Mutating a nanobody against a DUF1428 domain-containing protein

Target, a DUF1428 domain-containing protein from Flavobacteriales: MSSYIDAFLFPIAEEHLQEYQKVAEAVAAIWMEYGVQAYYEFVGDDLSLPGTKSFVEAAGLKENELVIFGWALFPSKDIREDANKKVPQDPRMSKLVGPLMQPESKVFDAGRMLFGGFKFLTGLTE

Starting nanobody, numbered sequentially rather than by an antibody scheme: QVQLQESGGGLVEAGGSLRLSCLGSGLVSTLLVVGWFRQAPGKEREFVASIDRLTGDTNYADSVKGRFTISRDNAKNTVYLQMSSLKPEDTAVYYCAGFRWLRGIVWGQGTQVTVSS

Predicted starting complex, target first:
């Protein structure tokens, strides 16, 4: 009922996908320690529907790039706020992500990243 | 929110030195890496140096290795770029940037560095 997600969408060069996946798996585990209930990341596949603004367009996707779409599910906005304050201060985070945050890697092009928080509206699970 | 403000730019002769400062305000603890970028007229913005806010590990562009040193003073929420042996090709607007995991980059306003020959 009071569930909350942070969702994100960004381009990644295909050549960096395997490296990114290993880092993202470790990062997801850290978020779970801080109260995330579920953490998912998906690679784009079928992104063009005629008559709509595509995820390709939204991400500004370039040649040899893929779209990553994912989210972290929190039990409440309060837990989300607390986790967002604490996780960046966990020394494992900077160690894991530092290599990927170099601008030459093109993994985190800030001008093409979408991020936002969403309140629960409705949902069913398993 | 996080805000970054650069200072210390100016005019300097080739071979000279200059120290840039990047003062952070707001939720600066959310930054994992802080870096310096530069943009010369007619060119794209390029990476200069970065420092891991927690561990202090640094990285440098090849063009500045051995001449520039990035450092931090977390008590003052400030990151520094010490520039030495400056060349005319170092002339650019220098930007401070802060990186957050999957939440994008916060940019400063930029400070002009001009190196005369």
């Amino acid at each position: 009922m009071s569930s909350y997600i942070d969702a994100f969408l960004f381009p990644i060069a295909e050549e960096h996908l395997q490296e990114y996946q290993k880092v993202a798996e470790a990062v997801a585990a850290i978020w779970m320690e801080y109260g995330v209930q579920a953490y998912y990341e998906f690679v784009g596949d079928d992104l063009s529907l005629p008559g709509t603004k595509s995820f390709v367009e939204a991400a500004g996707l370039k040649e040899n790039e893929l779209v990553i779409f994912g989210w972290a599910l929190f039990p409440s906005k309060d837990i989300r706020e607390d986790a967002n304050k604490k996780v960046p201060q966990d020394p494992r985070m900077s160690k894991l992500v530092g290599p990927l945050m170099q601008p030459e890697s093109k993994v985190f092009d800030a001008g093409r990243m979408l991020f936002g928080g969403f309140k629960f509206l409705t949902g069913l699970t398993e | 929110q996080v805000q970054l403000q650069e200072s210390g730019g100016g005019l300097v002769e080739a071979g000279g030195s200059l120290r840039l400062s990047c003062l952070g305000s707001g939720l600066v603890s959310t930054l994992l890496v802080v870096g310096w970028f530069r943009q010369a007229p007619g060119k794209e913005r390029e990476f200069v140096a970065s420092i891991d806010r927690l561990t202090g590990d640094t990285n440098y562009a090849d063009s500045v290795k051995g001449r520039f040193t990035i450092s931090r003073d977390n008590a003052k929420n400030t990151v520094y770029l010490q520039m030495s042996s400056l060349k005319p090709e170092d002339t650019a607007v220098y930007y401070c940037a802060g990186f957050r995991w999957l939440r994008g980059i916060v940019w400063g306003q930029g400070t002009q560095v001009t190196v005369s020959s």

All structures and changes in binding described here were computed, not measured.

Round 1. The predicted effect of Val33Arg was much stronger binding. In CDR1, the valine had only grazed target Met101, whereas the longer arginine lay against target Pro103. The extra reach presumably outweighed the loss of a hydrogen bond from binder Ser50 to target Gln102 and of contact between binder Trp101 and target Val27. This variant became the template, the design on which further mutations were made.

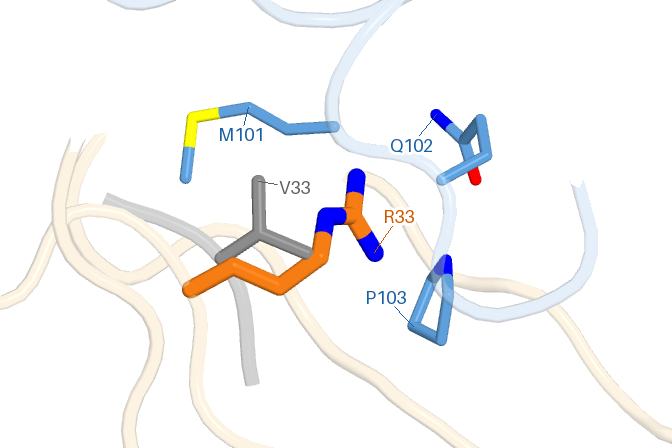
Val33Arg, with the old side chain in gray, the new one in orange, and target Met101, Gln102 and Pro103 in blue. Dashes in these pictures mark polar contacts in a single prediction; the discussion ignores those that don't recur across predictions.

Round 2. The Leu54Gln variant was predicted to bind the target better than the template. This CDR2 leucine had rested against target Gln89. Glutamine kept that contact and added hydrogen bonds to the backbone of target Pro88 and Gln89, although binder Phe37 lost its packing with target Pro103. An amide can satisfy backbone polar groups as a hydrocarbon cannot, which may explain the gain. The mutation was carried forward.

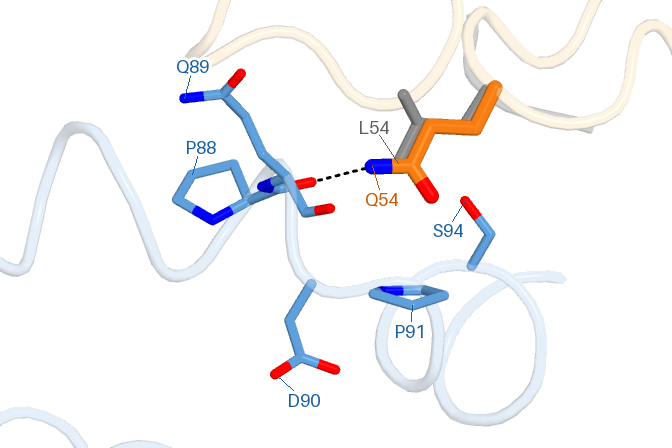
Leu54Gln beside target Pro88, Gln89, Asp90, Pro91 and Ser94.

Round 3. According to the prediction, the Ser29Phe variant bound about as well as the template. The CDR1 serine had touched target Gln89, and the ring reached target Lys85 as well. Elsewhere, binder Thr30 gained contact with target Pro88, while binder Leu102 lost contact with target Tyr20. These changes may have offset one another, and serine was retained.

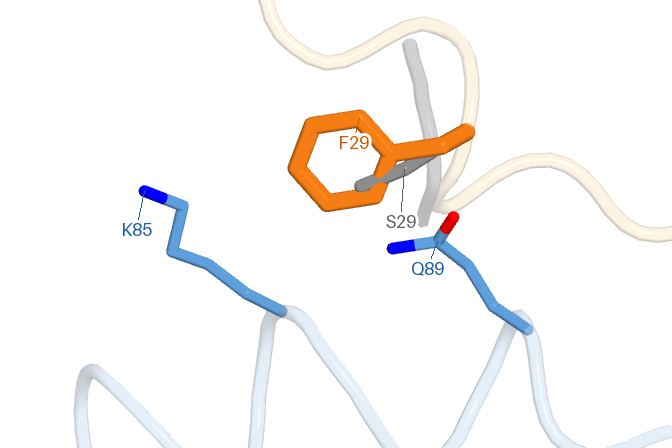
Ser29Phe with target Lys85 and Gln89.

Round 4. The Leu102Tyr variant was expected to bind far less avidly than the template. The CDR3 leucine had sat among the aromatic rings of target Phe8, Phe10, Tyr20 and Phe108. With tyrosine, no reliable binding arrangement emerged, so its contacts were unknown. A large, rigid ring may have fitted this pocket poorly. The mutation was discarded.

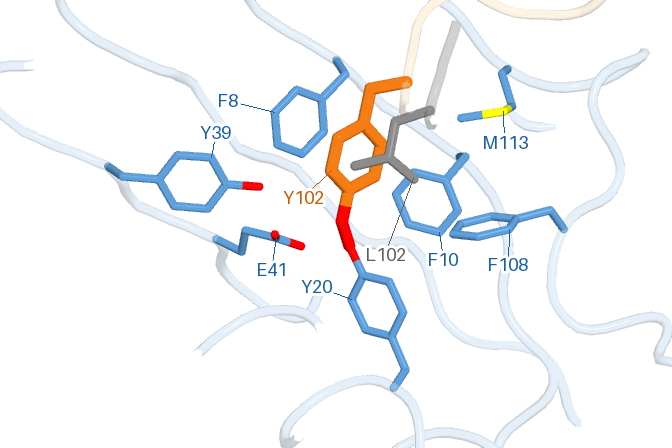
Leu102Tyr among target Phe8, Phe10, Tyr20, Tyr39, Glu41 and Phe108.

Round 5. For the binder carrying Thr30Ser, predicted association with the target was on par with the template. The CDR1 threonine had only brushed target Asn84 and Pro88, and serine stayed in marginal contact with Pro88. The methyl group apparently contributed little, and the template was unchanged.

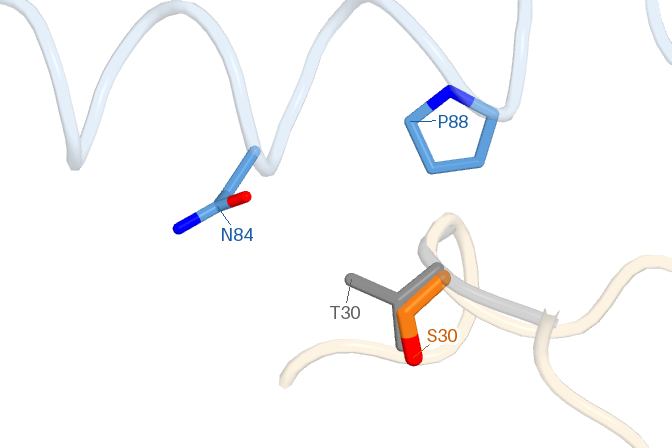
Thr30Ser near target Asn84 and Pro88.

Round 6. The predicted effect of Leu32Lys was much weaker binding. This CDR1 leucine had nestled against a nonpolar patch formed by target Pro88, Met93 and Met101. The variant could not be placed on the target with confidence, plausibly because burying a charge there without a partner was costly. Leucine was kept.

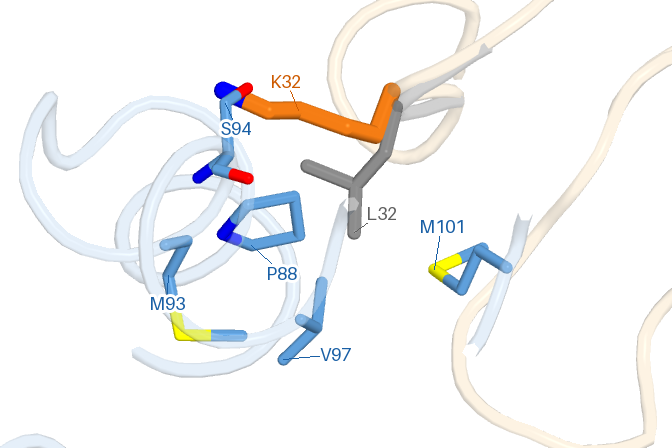
Leu32Lys, laid onto the template's pose, with target Pro88, Met93, Val97 and Met101.

Round 7. The Leu32Trp variant was predicted to bind far worse than the template. Tryptophan offered a largely nonpolar surface to the same patch, yet it too gave no dependable model of the complex. Hydrophobicity alone seemed insufficient, and the indole may have been too bulky for the space that leucine filled. The mutation was dropped.

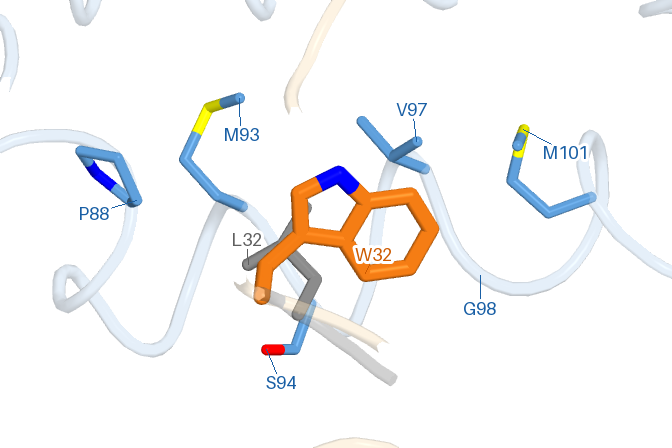
Leu32Trp with target Pro88, Met93, Val97, Gly98 and Met101.

Round 8. According to the prediction, the Arg103Val variant bound far worse than the template. The CDR3 arginine had formed a salt bridge with target Asp6 and a hydrogen bond with target Asn84, while lying against target Trp31 and Phe115. The variant's placement was uncertain, but a short, uncharged side chain could supply neither polar interaction, a likely reason for the loss. Arginine stayed.

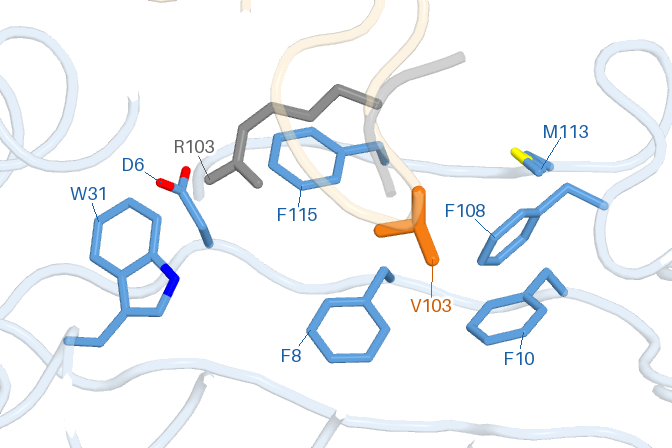
Arg103Val with target residues including Asp6, Trp31 and Phe115.

Round 9. The Asp52Asn variant was expected to bind much less avidly than the template. The CDR2 aspartate had made a hydrogen bond with target Ser94. Asparagine is similar in size and can also accept hydrogen bonds, yet no trustworthy complex was found. The charge may have mattered, although this contact hardly explained so large an effect. Aspartate was retained.

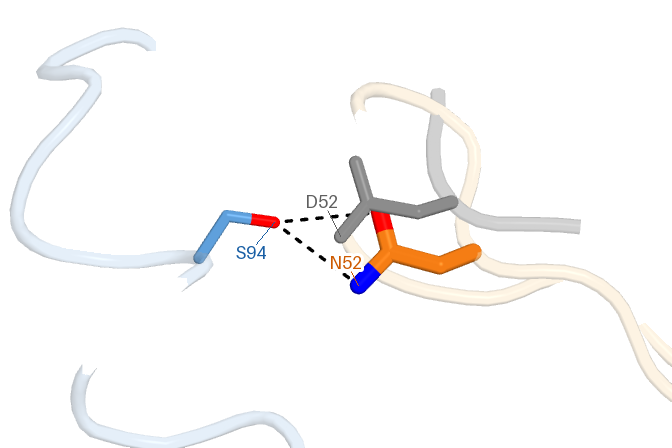
Asp52Asn beside target Ser94.

Round 10. For the binder carrying Leu32Met+Asp52Gln+Ile105Leu, predicted association was strongly disfavored relative to the template. The mutations replaced the leucine on the nonpolar patch, the aspartate bonded to target Ser94, and a CDR3 isoleucine resting on target Ala110. The new contacts could not be established. Earlier rounds cast suspicion on positions 32 and 52, but no single mutation could be blamed, and none was kept.

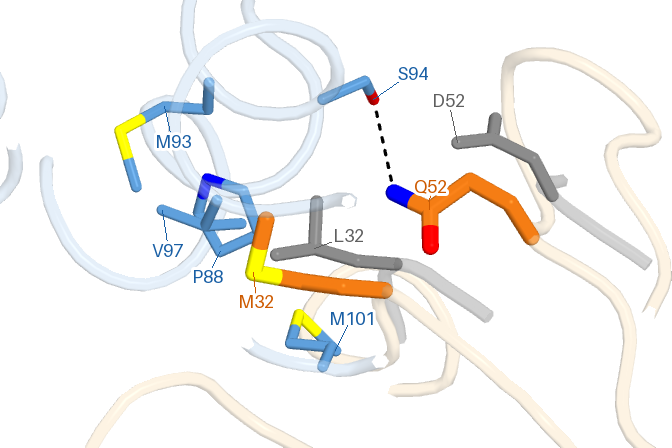
Leu32Met+Asp52Gln with target Pro88, Met93, Ser94, Val97 and Met101.

Round 11. The computed effect of Leu32Val was much weaker binding. Valine still met target Met101 and picked up Val97, but lost leucine's packing against Pro88 and Met93. Despite some new contacts nearby, binder Asn59 lost its hydrogen bond to target Gln102, and binder Trp101 and Leu102 drew away from target Met93 and Tyr20, respectively. With charged, larger and smaller replacements all disfavored, the site appeared to need both leucine's shape and its nonpolar character. The template stood.

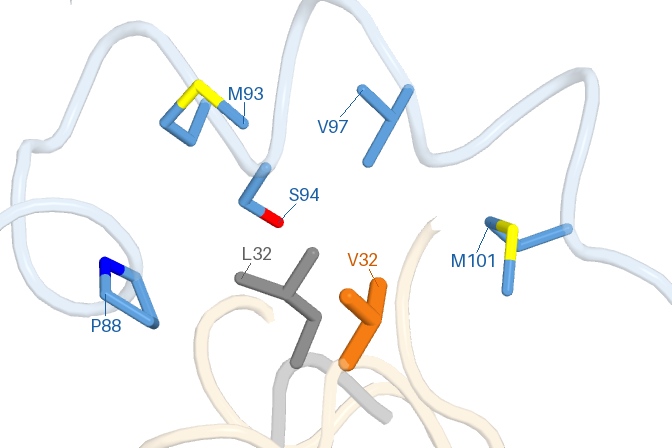
Leu32Val against target Pro88, Met93, Val97 and Met101.

Round 12. The Val34Thr+Leu102Gln+Ile105Ala variant was predicted to bind better than the template. Like leucine, binder Gln102 lay against target Phe8 and Phe10, but it traded packing with target Tyr20 and Phe108 for hydrogen bonds to target Tyr20, Tyr39 and Glu41. The aromatic pocket thus held polar partners that a slender amide could reach. Binder position 34, in CDR1, made no consistent target contact before or after, and Ala105 only skimmed target Ala110, where isoleucine had packed. Binder Arg33 also gained a hydrogen bond to target Gln102, while binder Thr30 and Phe37 settled against target Pro88 and Pro103, respectively. The pocket's new bonds offered a plausible explanation, but no mutation was tested alone. All three entered the template.

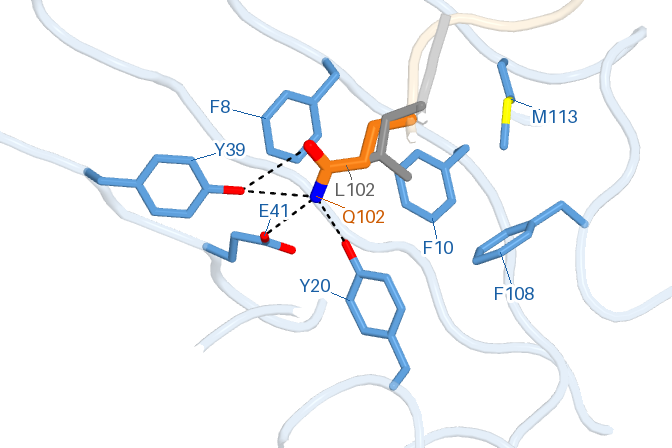
Leu102Gln among target Phe8, Phe10, Tyr20, Tyr39, Glu41 and Phe108.

Round 13. According to the prediction, the Thr30Ala+Arg100Gln+Arg103Leu variant bound far worse than the template. Binder Thr30 had rested on target Pro88, Arg100 in CDR3 had lightly touched target Met101, and Arg103 had held its salt bridge to target Asp6. The variant had no well-defined position on the target. Loss of Arg103 may have been sufficient, given round 8, although the other mutations could have contributed. The set was discarded.

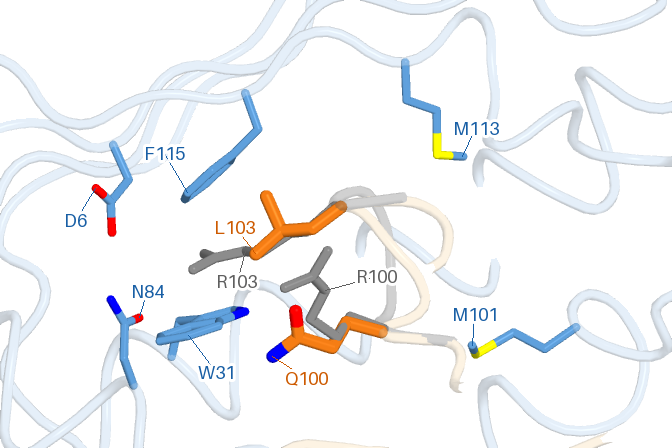
Arg100Gln+Arg103Leu, laid onto the template's pose, with target Asp6, Trp31, Asn84, Met101 and Phe115.

Round 14. The Arg103Ile variant was expected to bind far less avidly than the template. Isoleucine kept contact with target Phe115 but lost the salt bridge to Asp6, the hydrogen bond to Asn84 and the packing against Trp31. As with valine, a hydrocarbon seemed unable to replace arginine's reach and charge. The mutation was not adopted.

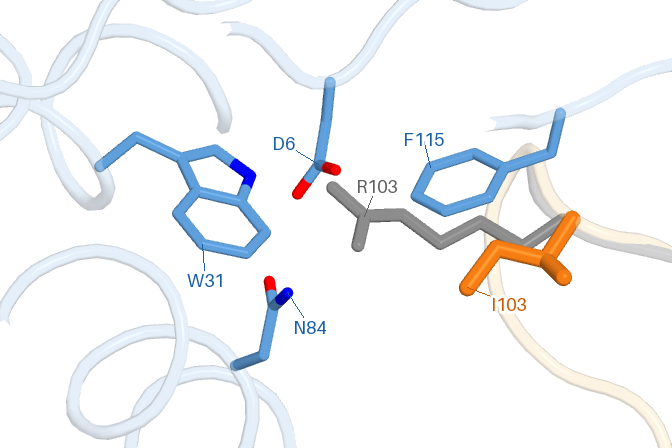
Arg103Ile with target Asp6, Trp31, Asn84 and Phe115.

Round 15. For the binder carrying Arg33Tyr+Gly104Ala+Ala105Leu, predicted association was strongly disfavored relative to the template. Binder Arg33 had bonded to target Gln102, while Gly104 and Ala105 in CDR3 had sat just within reach of target Ala110. No convincing complex was obtained. Losing arginine or restricting the loop at glycine could have been responsible, but the effects were inseparable. The template was retained.

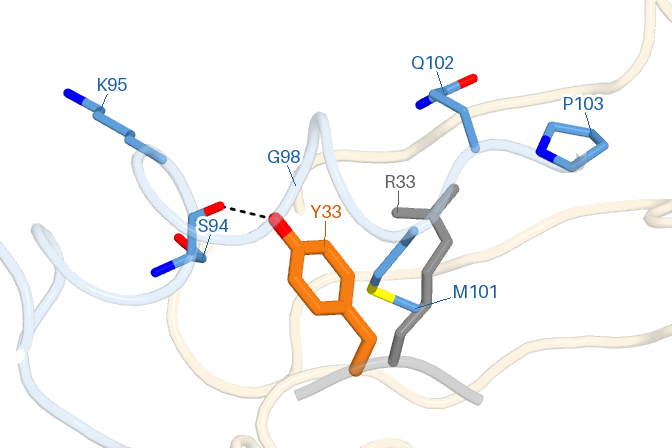
Arg33Tyr near target Ser94, Lys95, Gly98, Met101, Gln102 and Pro103.

The best design came from round 12 and carried Val33Arg+Val34Thr+Leu54Gln+Leu102Gln+Ile105Ala. It was predicted to bind far better than the starting nanobody, and its interface was modelled with confidence.

Final sequence: QVQLQESGGGLVEAGGSLRLSCLGSGLVSTLLRTGWFRQAPGKEREFVASIDRQTGDTNYADSVKGRFTISRDNAKNTVYLQMSSLKPEDTAVYYCAGFRWQRGAVWGQGTQVTVSS

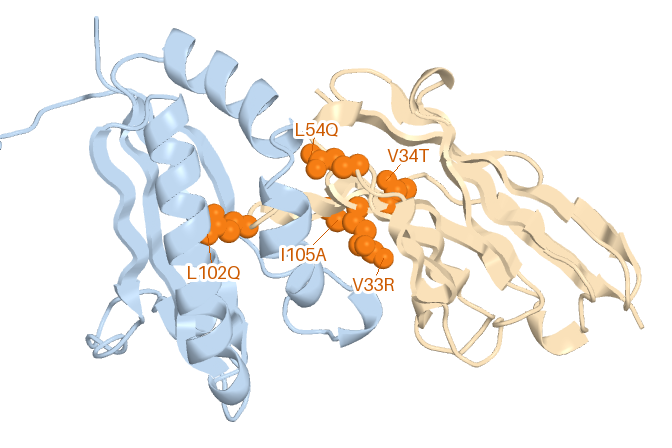
The final complex, with the target in pale blue, the binder in pale orange, and side chains that differ from the start as orange spheres.

The predictions favored a binder that combined fitted nonpolar contacts with well-placed polar groups. In CDR3, this meant arginine at 103 for target Asp6 and Asn84, and a slender side chain at 102, where glutamine reached target Tyr20, Tyr39 and Glu41. Binder Trp101 occupied a broad hydrophobic site, while binder Phe37, Phe47 and Phe99 gathered around target Pro103, although none of these was varied. In CDR1, the preference was for leucine at 32 on the nonpolar patch and a long arginine at 33 beside target Gln102. In CDR2, it was for aspartate at 52 facing target Ser94 and glutamine at 54 bonding to the target backbone.

Binder positions 29 and 30 tolerated the single mutations tried, with no predicted gain. The changes to avoid, on these predictions, were a charged, bulkier or shorter residue at 32, an amide at 52, tyrosine at 102, and an aliphatic residue in place of Arg103.